The target is LSU ribosomal protein L7AE from Eubacteriales.

Target sequence: MSENRIYSFIGLARKAGKVAAGDCAVESAIKRGKAACVILSEDASPNTEKKYLGICGAKGIPIIRFGARQRLGEILGKEMYSVIAVTDMGFASRIEEMIQDESNHDKLR

Starting nanobody, numbered sequentially along the chain: QVQLVESGGGLVQVGGSLRLSCVVSGSLGSQGTMGWYRQAPGKRREMVADIIFFGSTNYAGSVKGRFTISRDNAKKTSYLQMNNVKPEDTGVYYCRLKTVLDYWGQGTQVTVSS

Backbone model:
């Protein structure tokens, strides 16, 4: 239920032109200083995870684990995606809040 | 690489104040959710507060209005301001950083004395 809201909001960010999807697009967005946050799928490979932890750590970019590759692909109208960048601070901030709200339901149970 | 170092724990009188700090060090960034958890003897570790990168906060009901979490992203530091402390606030306080990985500090003891 709540995860579907997050996927839908990422879809809205894409419609607004504020998502870079896939390894090449994300690296380019980071290089150009456009990435407000990076979202790494829960099923991304260890190599992809290590790569973006390093890049985001060095650049001061928040990195968040969310979603499945296939669902991100479906919402973004293409193939599977392991990594995306949100290139607008308002969308990035709201997505982080939504993910926080989901995580907090599990902390004391 | 990533280490979380808590400081500021110690002995505090009932009704007093204490400020905890947690510094994230290492080559990987501190660009995630920072939090404070606590564990009293014989009890489960419980969330006290957390703060996301963009600043939104959450608090356990038992500390709301008395504790304040904040962060300084440039210093890779989170702070827990504990005001009007009570005996039930006694415990080991742990710093947490959650990015795509989950990091915990070693803990700092807070003891509330009457």
């Amino acid at each position: 239920m709540s995860e579907n809201r997050i996927y839908s909001f990422i879809g809205l960010a894409r419609k607004a032109g504020k998502v870079a999807a896939g390894d090449c697009a994300v690296e380019s967005a980071i290089k150009r200083g456009k990435a407000a946050c990076v979202i790494l799928s829960e099923d991304a490979s260890p190599n992809t995870e290590k790569k973006y932890l390093g890049i985001c750590g060095a650049k001061g970019i928040p990195i968040i684990r969310f979603g499945a590759r296939q669902r991100l692909g479906e919402i973004l109208g293409k193939e599977m995606y392991s990594v995306i960048a949100v290139t607008d601070m308002g969308f990035a901030s709201r997505i982080e809040e939504m993910i926080q709200d989901e995580s907090n339901h599990d902390k004391l149970r | 690489q990533v280490q979380l170092v808590e400081s500021g724990g110690g002995l505090v009188q009932v009704g007093g104040s204490l400020r905890l700090s947690c510094v994230v060090s290492g080559s990987l960034g501190s660009q995630g959710t920072m939090g404070w958890y606590r564990q009293a003897p014989g009890k489960r570790r419980e969330m006290v507060a957390d703060i996301i990168f963009f600043g939104s906060t959450n608090y356990a009901g038992s500390v709301k209005g008395r504790f304040t979490i904040s962060r300084d992203n440039a210093k890779k530091t989170s702070y827990l301001q504990m005001n009007n402390v009570k005996p039930e606030d006694t415990g080991v306080y742990y710093c947490r950083l959650k990015t795509v990985l989950d990091y915990w500090g070693q803990g700092t003891q807070v003891t509330v004395s009457s």

All structures and effects on binding here are a prediction model's presumably reasonable guesses, not measurements.

## Variant 1: L28D

Here L28D is predicted to keep binding steady. Leu28 in CDR1 rests against the target's helical Leu53, whereas aspartate only grazes Leu53 and Gly57, so this hydrophobic contact seems dispensable. The starting design remains the template, the best design so far and the base for further edits.

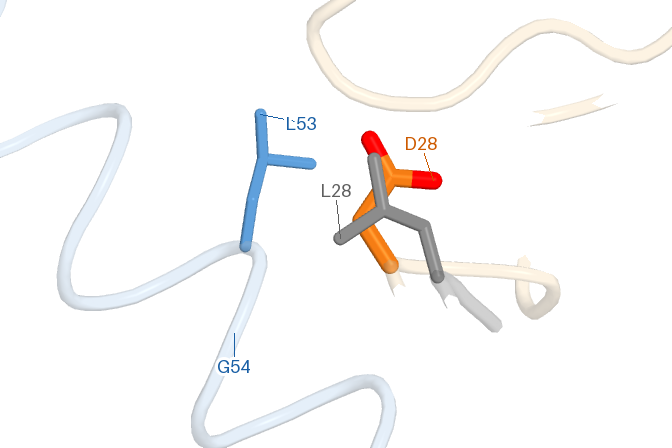
L28D beside target Leu53 and Gly54, with the old side chain gray, the new one orange and target residues blue. These views use one predicted model apiece and draw its polar contacts as dashes; the text counts only contacts that most of the models share.

## Variant 2: L28E, N58D, V100N

If L28E, N58D and V100N are applied, binding is expected to drop sharply. Val100 in CDR3 nestles among target Leu40, Glu49, Leu53, Ile63 and Arg65. Asparagine keeps only Leu53 and a hydrogen bond to Glu49. Binder Glu28 skims target Gly57, and Asp58 in CDR2 hydrogen-bonds to target Asn104. A polar amide in a largely hydrophobic patch is a plausible cause, though the edits are not separated.

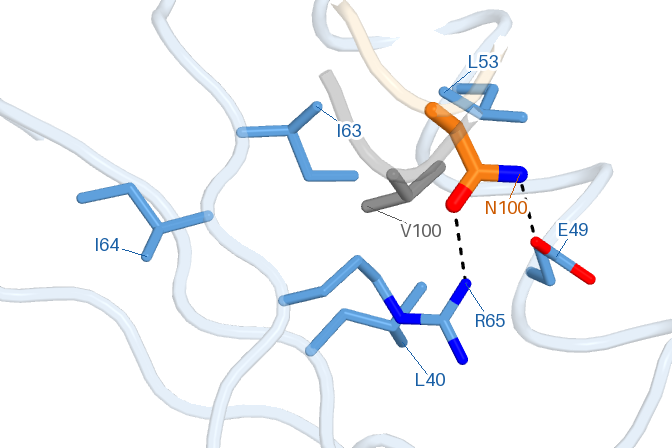
V100N among target Leu40, Glu49, Leu53, Ile63, Ile64 and Arg65.

## Variant 3: I52H

The I52H variant is likely to bind about as well as the template. Like isoleucine, this CDR2 histidine lies along target Glu96, Glu97 and Gln100. It and binder Asn58 gain hydrogen bonds to target Asp101, but binder Asp50 now sits near that same acid, and repulsion may offset the gain. The edit is not kept.

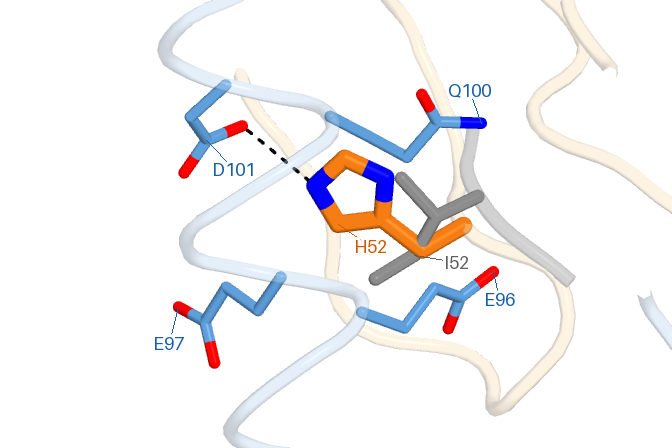
I52H beside target Glu96, Glu97, Gln100 and Asp101.

## Variant 4: L28I, I52N, F54H

Here L28I, I52N and F54H lower predicted binding. Phe54 in CDR2 covers target Pro62, Met89, Ala92, Ser93 and Glu96. In a shifted pose, histidine reaches Ala36 but leaves Pro62 and Ala92. Binder Asn52 trades packing for hydrogen bonds to target Ser93, and Ile28 makes no lasting contact. The new polar bonds seem a poor exchange for nonpolar packing.

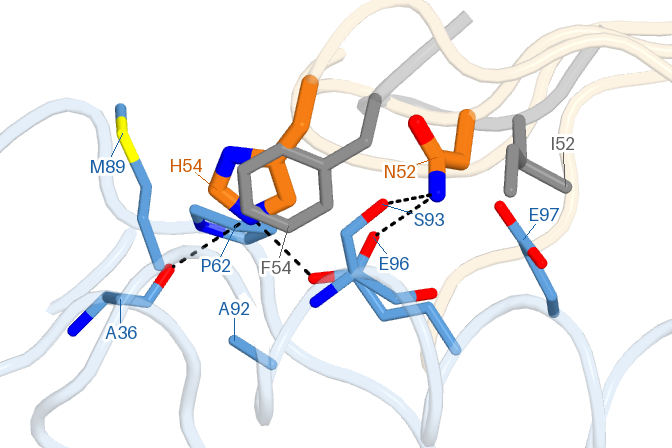
F54H and I52N with target Ala36, Pro62, Met89, Ala92, Ser93, Glu96 and Glu97.

## Variant 5: Q31H

If Q31H is applied, predicted binding goes down. Gln31 in CDR1 follows the target's Gly60, Ile61 and Pro62 loop and pairs backbone to backbone with Ile63. Histidine retains only Gly60. Its rigid ring may keep the backbones from lining up.

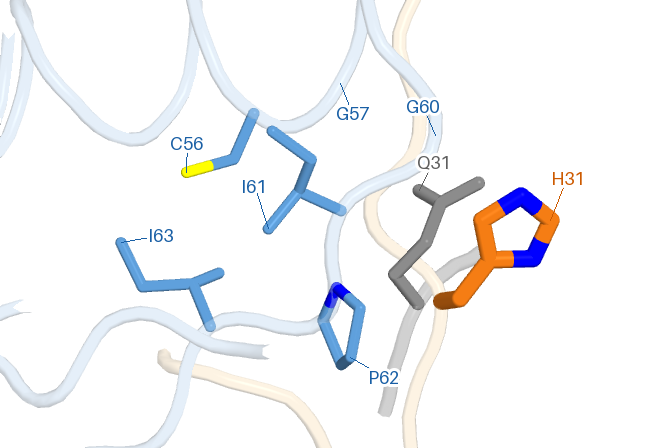
Q31H near target Gly60, Ile61, Pro62 and Ile63.

## Variant 6: T57S

The T57S variant is predicted to bind less avidly than the template. Thr57 in CDR2 has no stable target contact, serine only brushes target Gln100, and binder Gln31 loses its packing against target Ile61. These small changes do not readily explain the result.

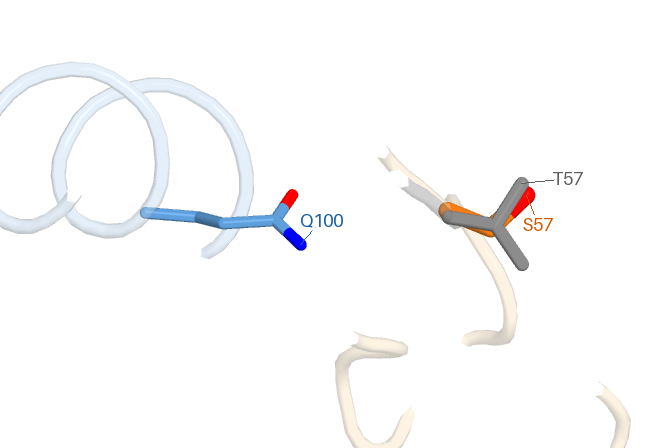
T57S near target Gln100.

## Variant 7: D50N, F53S, F54H

Here D50N, F53S and F54H greatly lower predicted binding. In the template's CDR2, Asp50 hydrogen-bonds to target Gln100, while both phenylalanines touch target Pro62 and bond to Glu96 through their backbones. The variant cannot be placed reliably, so its contacts are unknown. Losing both phenyl rings probably removes a hydrophobic anchor.

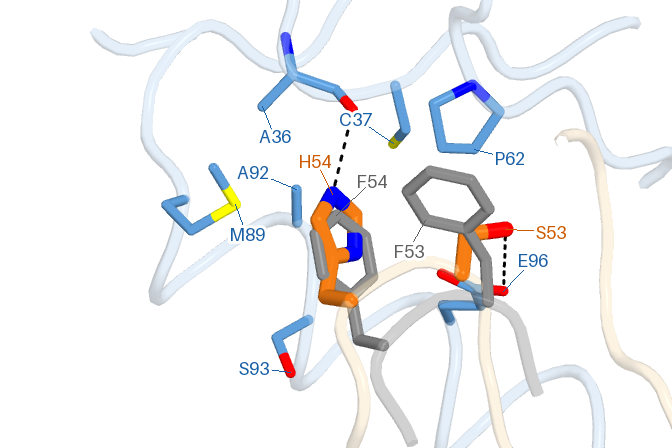
F54H and F53S with target residues including Pro62, Met89, Ala92 and Glu96.

## Variant 8: S56W, R96A, L101R

If S56W, R96A and L101R are applied, binding is expected to go down. The binder docks differently. Position 56 in CDR2 moves from target Glu97 to Gly54, while position 101 in CDR3 leaves target Leu53 for a salt bridge with Glu97. R96A removes a positive charge near target Lys107, but any relief appears too small to make up for losing the original arrangement.

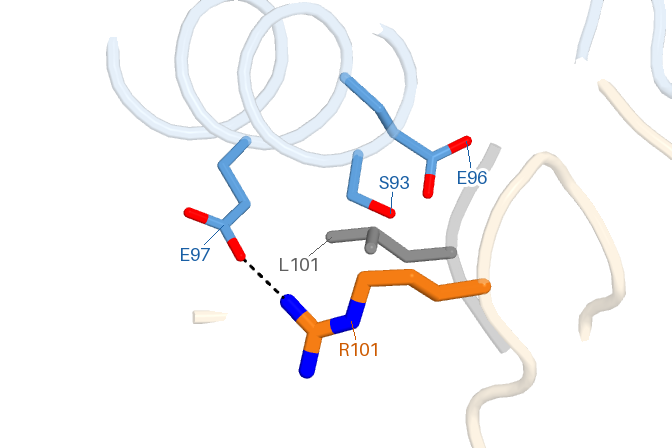
L101R with target Ser93, Glu96 and Glu97, the old binder laid onto the new pose.

## Variant 9: S56K

The S56K variant is expected to bind about as well as the template. Lysine keeps serine's contact with target Glu97 and adds a salt bridge to Asp101. An exposed ion pair may barely repay the cost of shedding water. The edit is not carried forward.

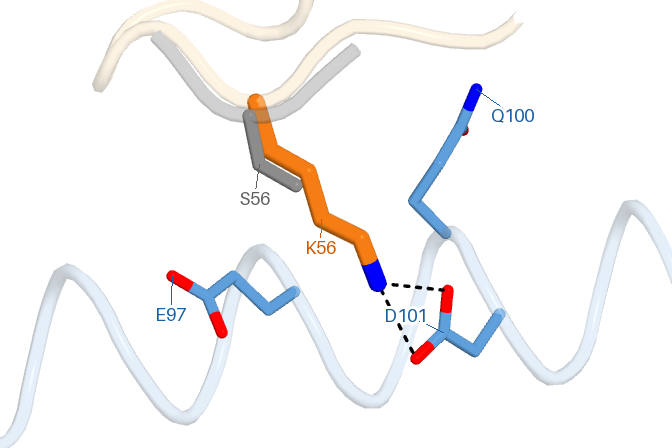
S56K beside target Glu97, Gln100 and Asp101.

## Variant 10: F53V, T99L, V100F

Here F53V, T99L and V100F keep predicted binding steady. The pose shifts, but binder Val53 preserves the contacts with target Pro62 and Glu96. In CDR3, Leu99 stays peripheral, and Phe100 fills much of valine's patch, losing target Ile63 and a backbone hydrogen bond to Arg65. Positions 53 and 100 seem to tolerate other hydrophobic residues. The template is unchanged.

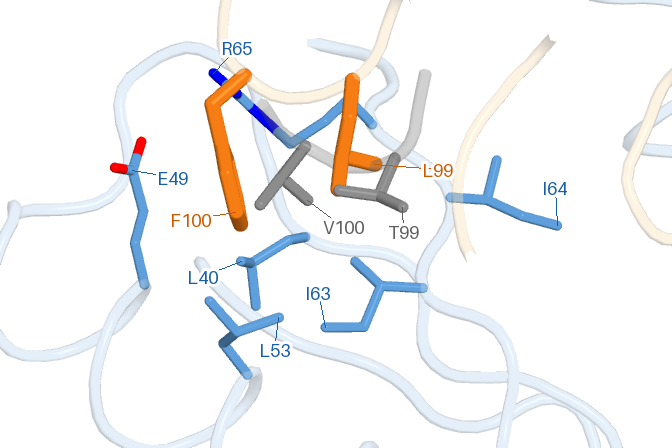
V100F and T99L among target Leu40, Glu49, Leu53, Ile63, Ile64 and Arg65.

## Variant 11: G29N, I52L, F54S

If G29N, I52L and F54S are applied, predicted binding falls steeply. Gly29 in CDR1 has no regular partner in the template, whereas Ile52 and Phe54 press against a target helix. No dependable pose emerges for the variant. Serine cannot cover the nonpolar surface that phenylalanine does, making F54S the main suspect, although it is not tested alone.

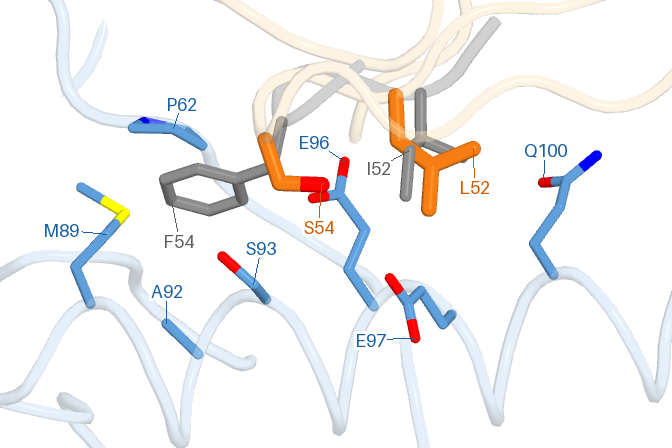
F54S and I52L with target Pro62, Met89, Ala92, Ser93, Glu96, Glu97 and Gln100.

## Variant 12: S56H

The S56H variant is predicted to bind about as avidly as the template. Histidine stays against target Glu97 and adds a hydrogen bond to it, apparently too little to matter on this polar surface. Ser56 stays in the template.

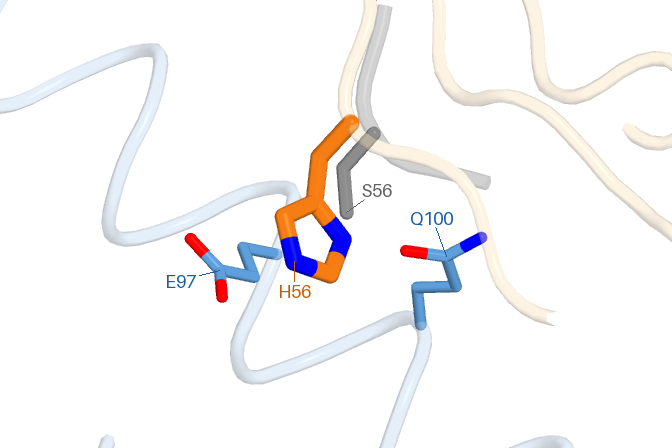
S56H beside target Glu97 and Gln100.

## Variant 13: F53G

Here F53G lowers modelled binding. The packing against target Pro62 and the backbone bond to Glu96 both vanish, and the binder adopts another pose. Since valine keeps both contacts in variant 10, the position seems to need some bulk or backbone restraint more than an aromatic ring.

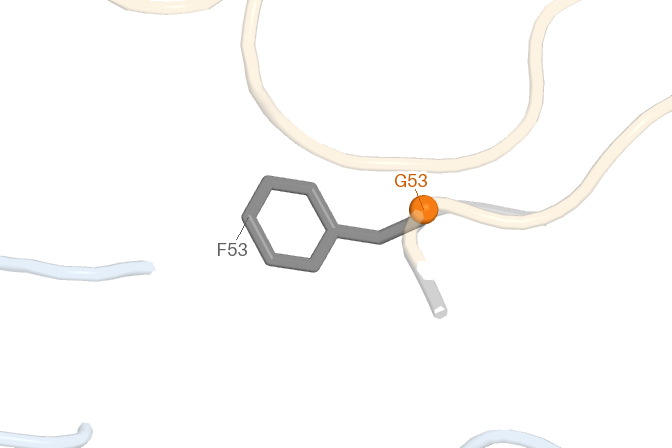
F53G, with the old binder laid onto the new pose and no target residue close enough to draw.

## Variant 14: S56R

If S56R is applied, binding is expected to go up. Arginine keeps the packing against target Glu97, forms a salt bridge with Asp101, and hydrogen-bonds to Gln100 and the Glu97 backbone. Lysine makes the same salt bridge without benefit, so the gain probably reflects the guanidinium group's ability to engage several partners at once. This variant becomes the template.

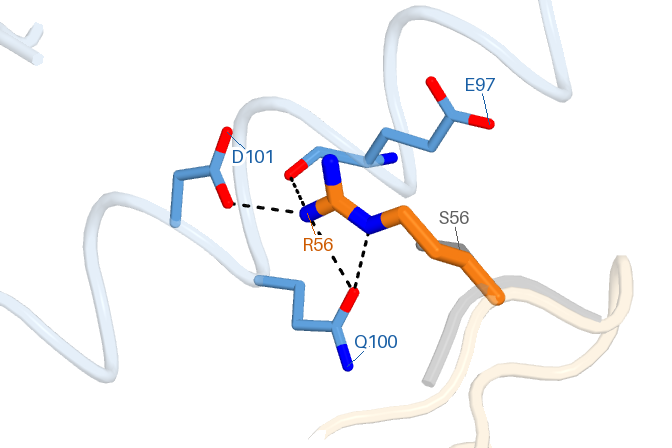
S56R beside target Glu97, Gln100 and Asp101.

## Variant 15: I52L, T99S, L101Y

The variant with I52L, T99S and L101Y is predicted to bind more avidly than the template. Binder Tyr101 keeps leucine's contact with target Leu53 and adds packing and a hydrogen bond to Glu49. Binder Leu52 holds isoleucine's partners, and Ser99 remains marginal. Tyrosine's ring and hydroxyl plausibly suit this mixed surface, though its share is not isolated. The gain comes despite binder Arg56 losing its two extra hydrogen bonds and Tyr37 losing one to target Lys107. All three edits join the template.

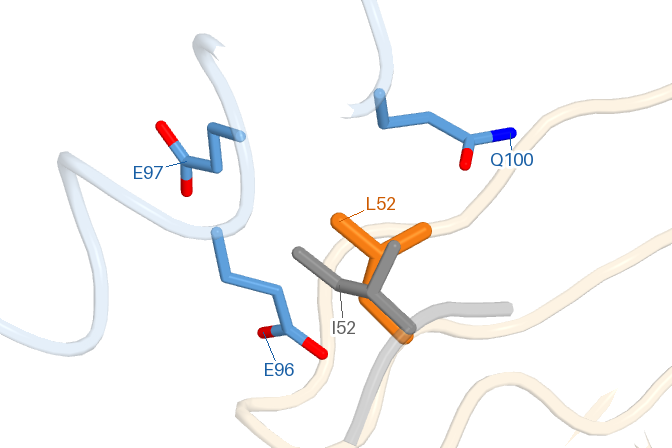
I52L beside target Glu96, Glu97 and Gln100.

## Variant 16: L28D, S30A, T33R

Here the CDR1 edits L28D, S30A and T33R raise predicted binding. Thr33 hardly reaches target Glu96 and Gln100, whereas the longer arginine lies against Gln100 and hydrogen-bonds to it. Binder Ala30 now grazes target Leu53, Gly57 and Ile63, and Asp28 stays at the fringe. Framework Lys76 gains a hydrogen bond to the target's Gly57 backbone, while binder Val100 loses its bond to Arg65. L28D alone is neutral in the starting design, which points tentatively to T33R or S30A. All three edits are kept.

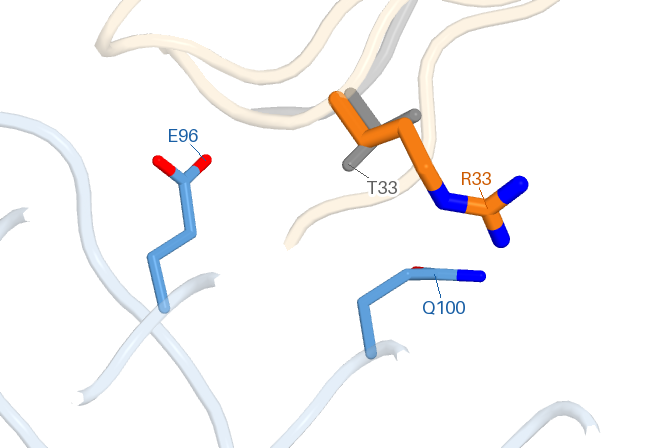
T33R beside target Glu96 and Gln100.

## What the target favors

The best design carries L28D, S30A, T33R, I52L, S56R, T99S and L101Y. It is predicted to bind far better than the start, with a confidently modelled interface.

Final sequence: QVQLVESGGGLVQVGGSLRLSCVVSGSDGAQGRMGWYRQAPGKRREMVADILFFGRTNYAGSVKGRFTISRDNAKKTSYLQMNNVKPEDTGVYYCRLKSVYDYWGQGTQVTVSS

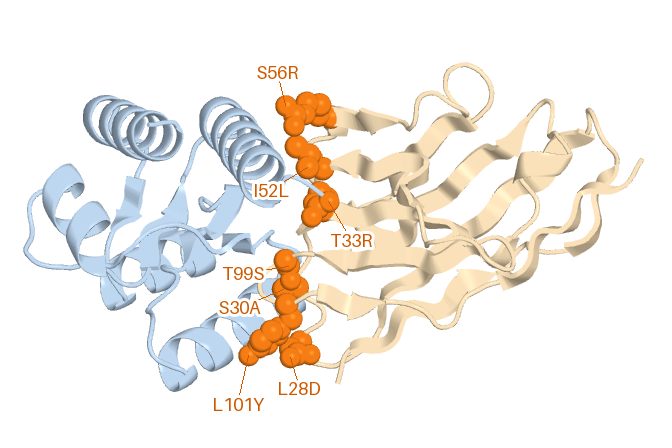
The final complex, with the target pale blue, the binder pale orange and side chains that differ from the start as orange spheres.

The predictions favor two hydrophobic anchors. In CDR2, Phe54 covers the patch around target Pro62, Met89 and Ala92, supported by a hydrophobic residue at 53 and leucine or isoleucine at 52, where histidine is also tolerated. In CDR3, valine or phenylalanine at 100 sits against target Leu53, with Tyr101 reaching target Glu49.

Around these anchors, the predictions favor binder Gln31 for backbone pairing with target Ile63, and long hydrogen-bond donors, Arg33 and Arg56, facing target Glu97, Gln100 and Asp101. Binder position 28 need not be hydrophobic.

They disfavor Q31H, F53G and T57S, each tested alone, and the combinations that put polar residues at 54 or 100 or arginine at 101. An added hydrogen bond or salt bridge is not by itself enough to improve predicted binding.